Biochemist: The target is a DUF4926 domain-containing protein from Pseudarthrobacter: MSKPKPLAVFRDSEEHPMNEVLADFIGSVVTVTRKDGRRHWGLLRPEVLDDYEVVMPDTGAPLATFDRQEIVELAVWSEA

The starting design is an 84-residue minibinder: MSRKELVEEIEELAEEFKEILEEIVEVNPGEAEYVEHQLDMLDFLMDMAYEAADDDKEHLKQVVRPVEYLIKENRKRLEEVKRQ

Modelled complex:
């Protein structure tokens, strides 16, 4: 049996622009990958203007904040 | 506190998480797909820990807290599975 993977993985592209993908998965537990390869895990929430954040699902404590333009990959672990 | 000590703590937490997941599938083999999904997520978290800059303790905390949360959630799931 093949090893399971995230529910979905999106790479920034003309077909799946990251700004649309991030908006679609607000409320999901995700891992985001920055252009430099760094990753952040947490519950995806919008921030002011063009920023997003990932937070702890149980407390809402912020783990990382980022602009949609910094993100090259989104892996989705849970549905909203 | 040294970075090596933080990474060792994370690795101990990861082993605890794996043990809980093993118990879940032992109690109910129908949980196998869920457990594999959790293991993939743990692999991503461990990669984040190993990518942390040597002087970036805040980034390492961004791995510890999620792993502790997932341990807590899966201990609850184990108890639920045992009741079935």
């Amino acid at each position: 049996m093949s090893k399971p993977k995230p529910l979905a993985v999106f790479r920034d592209s003309e077909e799946h622009p990251m700004n649309e993908v991030l908006a679609d998965f607000i409320g999901s537990v995700v891992t985001v990958t920055r252009k430099d390869g760094r990753r952040h895990w947490g519950l995806l929430r919008p921030e002011v203007l063009d920023d997003y954040e990932v937070v702890m699902p149980d407390t809402g404590a912020p783990l990382a904040t980022f602009d949609r333009q910094e993100i090259v990959e989104l892996a989705v672990w849970s549905e909203a | 506190m040294s970075r090596k000590e933080l990474v060792e703590e994370i690795e101990e937490l990861a082993e605890e998480f794996k043990e809980i997941l093993e118990e879940i599938v032992e109690v109910n083999p129908g949980e196998a797909e869920y457990v594999e999904h959790q293991l993939d997520m743990l692999d991503f978290l461990m990669d984040m820990a190993y990518e942390a800059a040597d002087d970036d303790k805040e980034h390492l905390k961004q791995v510890v807290r999620p792993v502790e949360y997932l341990i807590k959630e899966n201990r609850k799931r184990l108890e639920e599975v045992k009741r079935q």

Where do they meet?

Structural biologist: Binder helices 2 and 3 cover target strands bearing R38, R39, H40 and W41, along with loops carrying the target's first residues, M56 to D58, and W77. All structures and outcomes here are computed, with no experimental confirmation.

Biochemist: Binder F44 rests on target T31 and W77, and binder K72 forms a salt bridge with target D58. Assume F44->S + K72->R were introduced. Is binding predicted to drop?

Structural biologist: No, it's predicted to rise sharply, and this mutant becomes the baseline. S44 retains the W77 contact, and R72 the bridge. Phenylalanine may crowd this spot, though either edit could be responsible.

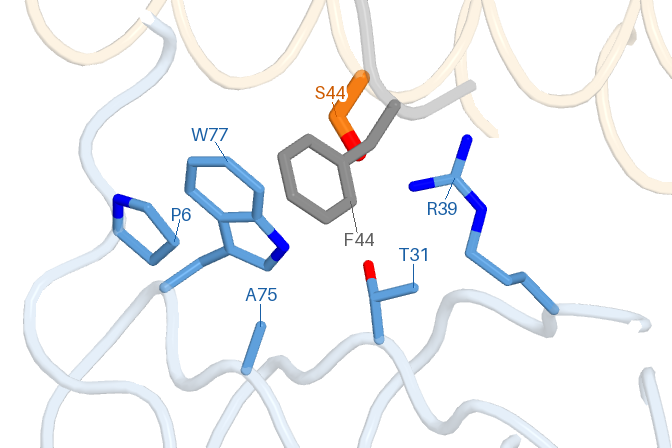
F44->S near target T31 and W77, with the old side chain gray, the new one orange and target residues blue. Here and below, any dashes link polar atoms that lie close in one sampled model; the description keeps to bonds found in a majority of the models.

Biochemist: Binder D47 grazes target R39, and binder R65 lies against target M56. Relative to the baseline, is D47->E + R65->Q tighter or looser?

Structural biologist: Neither; predicted affinity is about the same, so the baseline stays. The longer E47 bridges to R39 and Q65 still meets M56, but binder L70 leaves target W41, possibly offsetting any gain.

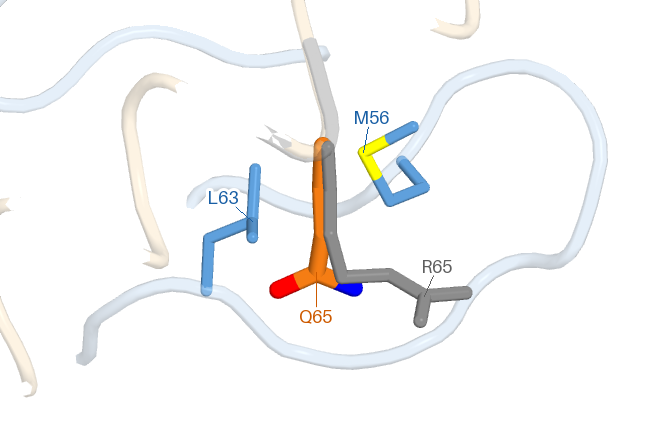
R65->Q beside target M56 and L63.

Biochemist: Binder E51 pairs with target R39, and binder Y69 covers target W41 and M56 to D58. Characterise D47->E + E51->R + Y69->R.

Structural biologist: Greatly impaired predicted binding, with no reliable placement of the binder. Plausibly R51 repels R39, while R69 sacrifices a broad aromatic surface.

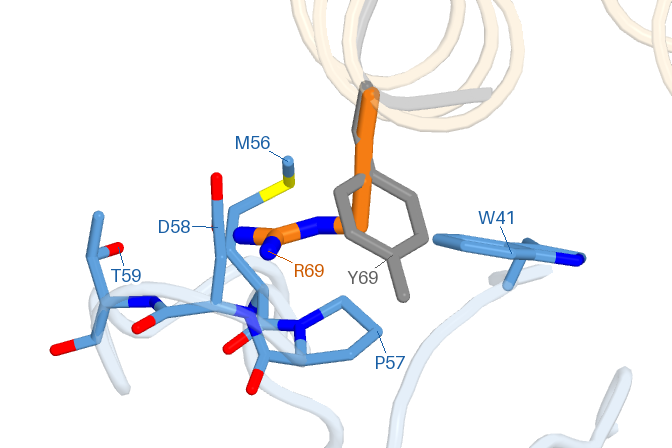
Y69->R laid onto the earlier design's pose, near target W41, M56, P57 and D58.

Biochemist: Binder E36 skims target S2, binder D40 touches target P4 and hydrogen-bonds to K5's backbone, and binder M41 contacts target W41 and W77. With E36->D + D40->K + M41->F, is binding predicted to drop?

Structural biologist: Yes, it's predicted to drop steeply, leaving no trustworthy pose. A rigid ring may fit the tryptophans less well than flexible methionine, and lysine may be unwelcome beside target K5.

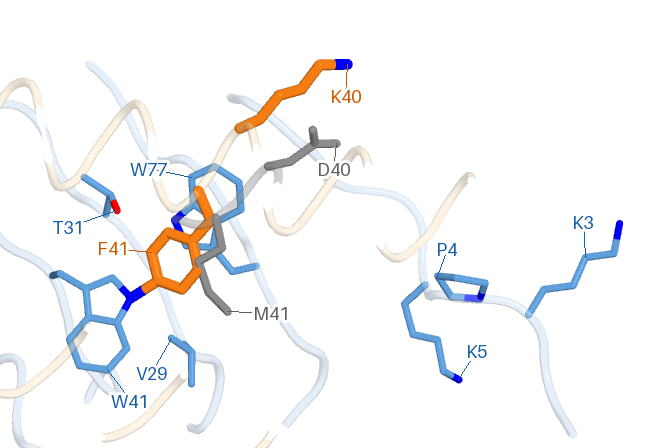
M41->F and D40->K near target P4, K5, W41 and W77.

Biochemist: Binder P66 sits against target W41 and M56, while binder D54 has no lasting contact. Is E51->D + D54->E + P66->N tighter or looser?

Structural biologist: Neither; modelled affinity roughly matches the baseline. D51 preserves the bridge to target R39, which gains contacts from binder D47 and H59. N66 stays on W41 and hydrogen-bonds to its backbone but loses M56, perhaps an even trade.

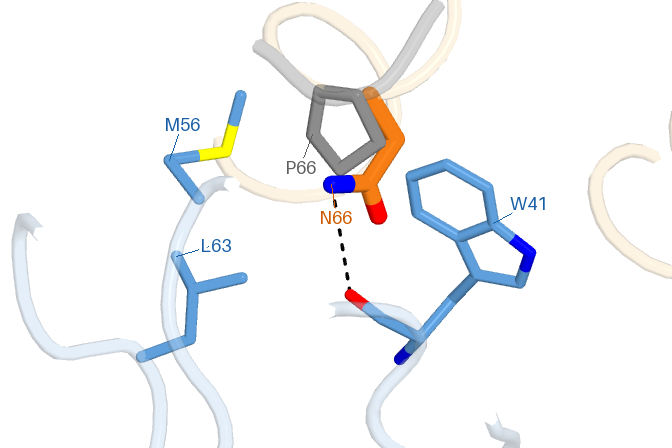
P66->N beside target W41, M56 and L63.

Biochemist: Binder H37 touches target L7 and W77, bonding to the latter's backbone, and binder H59 bonds to target R39's backbone. Characterise H37->N + H59->Q + P66->N.

Structural biologist: Essentially unchanged predicted binding. Q59 keeps the hydrogen bond and N66 meets target W41, while N37 only brushes W77. The contacts don't explain why that loss is tolerated.

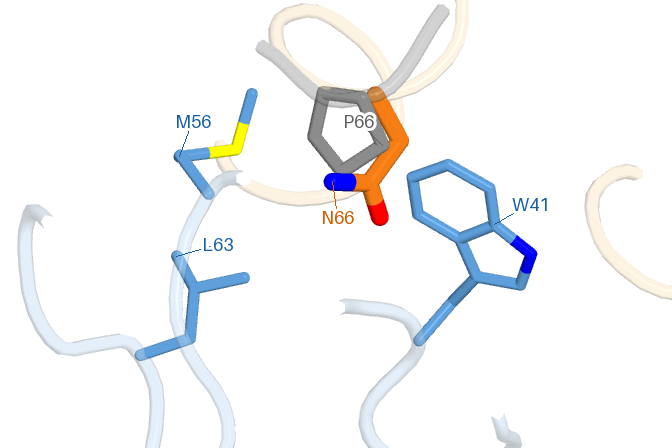
P66->N with target W41, M56 and L63.

Biochemist: Assume D40->N + D47->E, changing the binder aspartates at target P4 and K5 and near target R39. Is binding predicted to drop?

Structural biologist: No, it's predicted to stay about level. Both new residues touch P4. E47 gains the R39 salt bridge while N40 lacks the K5 bond, so the effects may cancel.

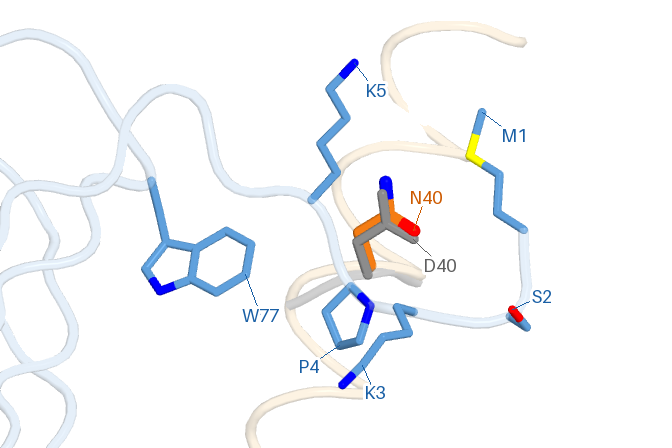
D40->N near target P4 and K5.

Biochemist: Binder S44 touches target W77, and binder M48 spans target R39, H40 and W41. Is S44->P + M48->V tighter or looser?

Structural biologist: Much looser, by prediction. P44 still meets W77, but V48 reaches only R39, and binder L70 loses W41. Valine is probably too short, and proline may distort helix 2.

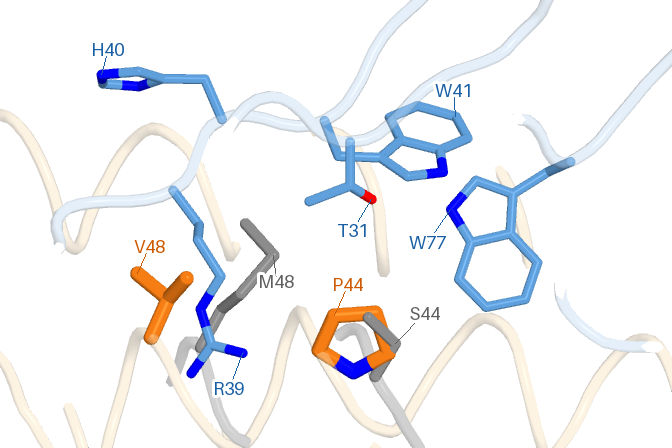
M48->V and S44->P near target R39, H40, W41 and W77.

Biochemist: Binder E36, H37 and L70 meet target S2, the L7 and W77 pair, and W41, respectively. Characterise E36->D + H37->I + L70->F.

Structural biologist: Severely impaired binding is predicted. D36 has no stable partner, and I37 keeps only L7. F70 contacts W41 while binder Y69 loses it, suggesting that the added ring displaces the tyrosine, though no edit is isolated.

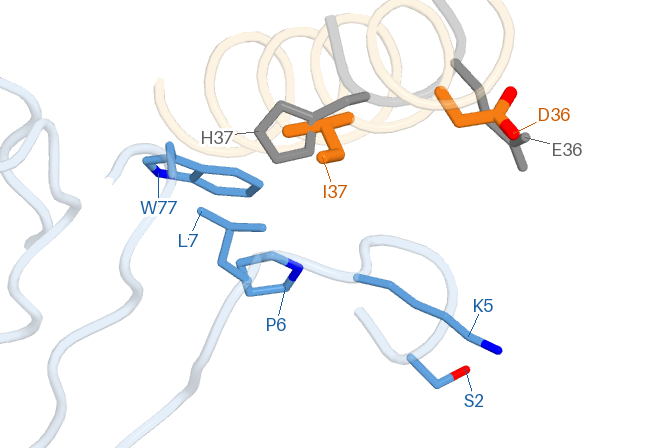
H37->I and E36->D near target S2, L7 and W77.

Biochemist: Binder R65 and P66 share target M56, with P66 also on target W41; binder E73 has no regular partner. Given R65->E + P66->A + E73->L, is binding predicted to drop?

Structural biologist: Yes, it's predicted to drop. E65 keeps M56, A66 keeps only W41, and L73 stays unengaged. Binder S44 gains target P4, but binder L70 loses W41. Thinner packing along helix 3 may be the cost.

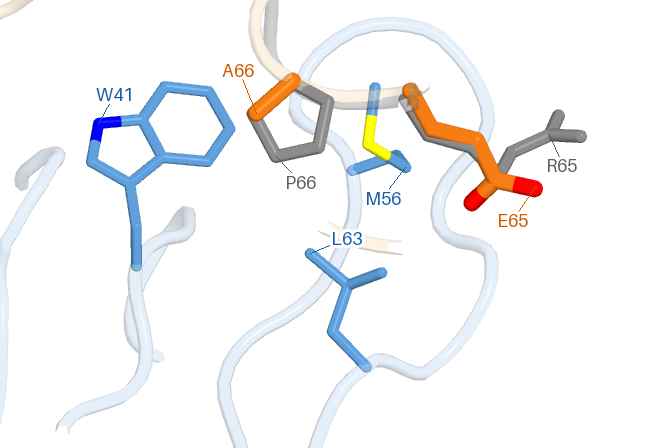
P66->A and R65->E near target W41 and M56.

Biochemist: Is E51->V + R65->V, replacing the binder's partners for target R39 and M56, tighter or looser?

Structural biologist: Looser, in the prediction. V65 holds M56, but uncharged V51 hardly reaches R39. Binder P66 and L70 lose target M56 and W41, respectively. Both the missing salt bridge and the reduced packing could contribute.

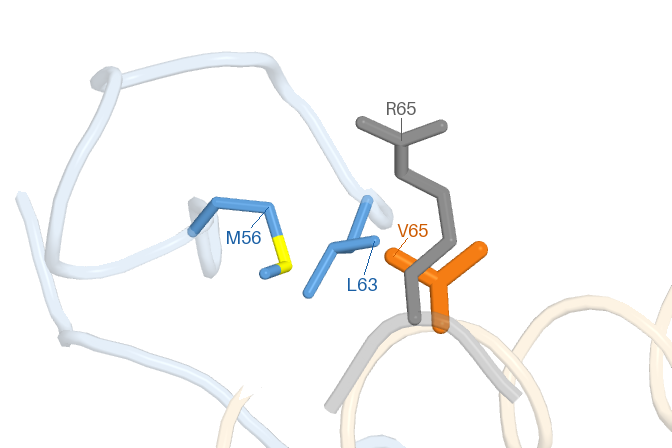
R65->V beside target M56 and L63.

Biochemist: Binder D43 just grazes target P4, while binder D40 and H59 bond to the target backbone at K5 and R39. Characterise D40->S + D43->A + H59->Q.

Structural biologist: Improved predicted binding, and all three edits join the baseline. Both bonds survive, A43 nestles against target M1 and P4, and binder S44 gains P4, although binder L70 loses target W41. Smaller, uncharged side chains probably let the target's N-terminal segment settle closer.

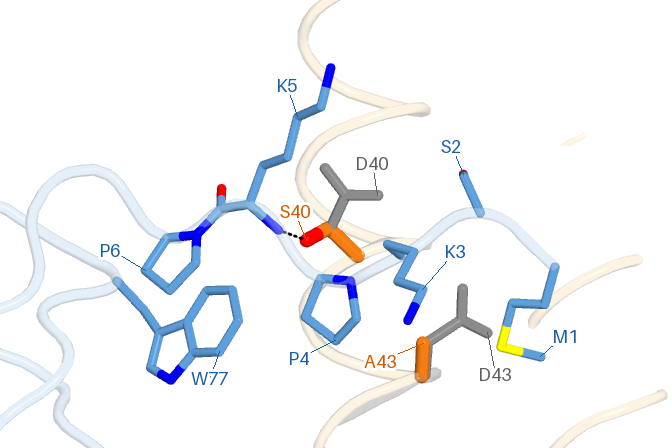
D40->S and D43->A near target M1, P4 and K5.

Biochemist: Binder M41 contacts target W41 and W77, and binder S44 now touches target P4 and W77. Assume M41->W + S44->W. Is binding predicted to drop?

Structural biologist: Yes, a large drop is predicted, with no dependable arrangement of the complex. There is probably too little room for two more tryptophans against the target's own.

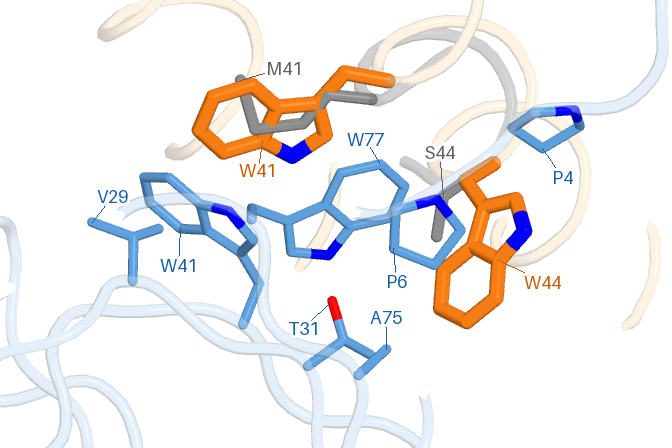
S44->W and M41->W near target P4, W41 and W77.

Biochemist: Binder E26, in helix 1, makes no sustained contact, and binder P66 rests on target W41 and M56. Is E26->R + P66->N tighter or looser?

Structural biologist: Tighter, as computed, making this mutant the baseline. N66 touches W41 and hydrogen-bonds to its backbone, which proline's side chain cannot do, and binder L70 regains W41. Yet earlier mutants with N66 stayed level, even with that bond, and R26 finds no steady partner, so the contacts explain the gain only partly.

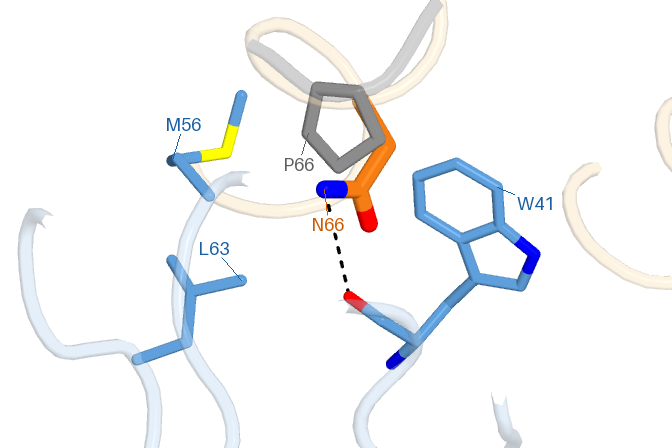
P66->N near target W41, M56 and L63.

Biochemist: Binder S40 bonds to target K5's backbone, and binder Q62 to target H40 and L63's backbone. Characterise S40->D + Q62->E.

Structural biologist: Impaired predicted binding. D40 touches target P4 without the K5 bond. E62 still bonds to H40 and touches L63 but loses that backbone bond, perhaps because glutamate lacks glutamine's amide donor. Binder N66 also loses its bond to target W41.

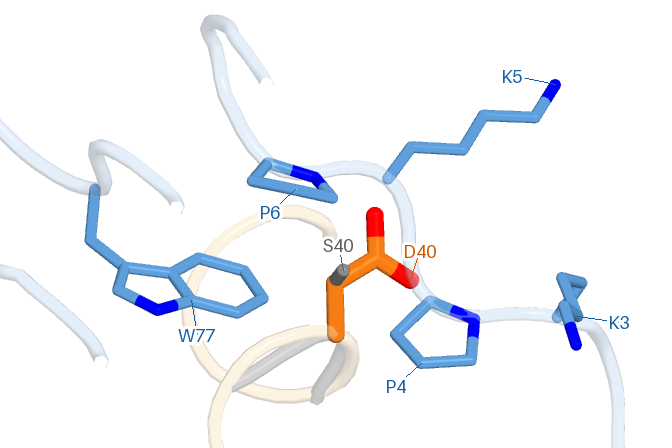
S40->D near target P4 and K5.

Biochemist: Binder S44 lies against target P4 and W77, and binder loop residue D56 pairs with target R38. With S44->F + D56->Q, is binding predicted to drop?

Structural biologist: Yes, it's predicted to fall a long way. F44 adds contacts with target T31 and R39, while Q56 scarcely reaches R38. Crowding by the ring, the lost salt bridge, or both may outweigh the extra contact.

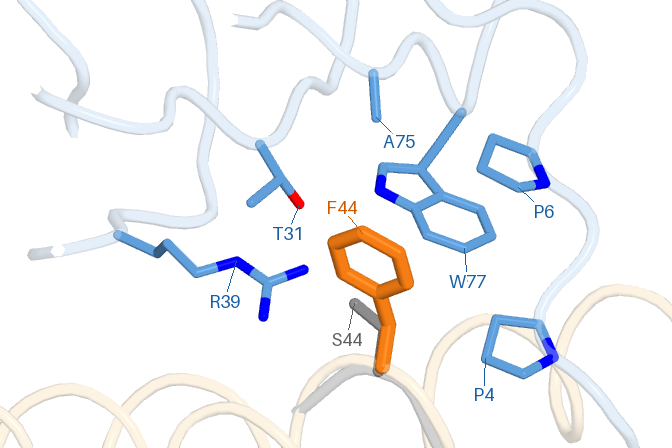
S44->F near target P4, T31, R39 and W77.

Biochemist: Which design comes out best overall?

Structural biologist: The one carrying E26->R + D40->S + D43->A + F44->S + H59->Q + P66->N + K72->R, predicted to bind far better than the start, with a confidently modelled interface: MSRKELVEEIEELAEEFKEILEEIVRVNPGEAEYVEHQLSMLASLMDMAYEAADDDKEQLKQVVRNVEYLIRENRKRLEEVKRQ

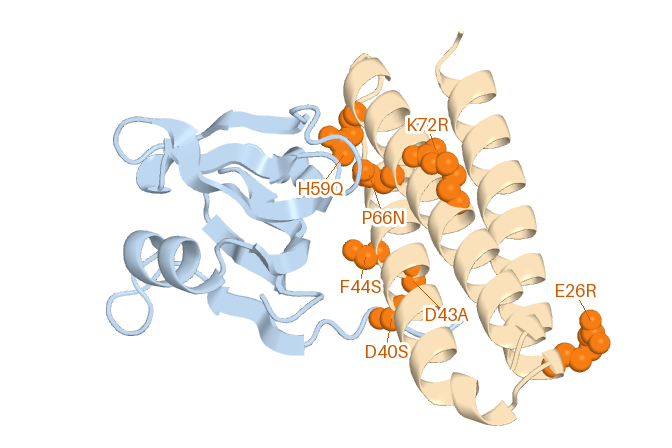
The whole final complex, with the target pale blue, the binder pale orange and side chains that differ from the start as orange spheres.

Biochemist: What does this target want from a binder?

Structural biologist: Because the edits came in groups, individual preferences are inferences. On binder helix 2, the predictions favor flexible methionines at 41 and 48 around target W41, with small residues at 40, 43 and 44 facing the target's N-terminal segment and W77. On helix 3, they favor aromatic Y69 across target W41 and M56 to D58, plus side chains at 59, 62 and 66 that can hydrogen-bond to the target's backbone. They also favor complementary charges: binder E51, D56 and R72 against target R39, R38 and D58, respectively.

They argue against bulky rings at binder 41 and 44, proline at 44, a short side chain at 48, and giving up the salt bridges or the amide at 62. Extra contacts alone, such as binder E47's salt bridge, do not ensure tighter predicted binding.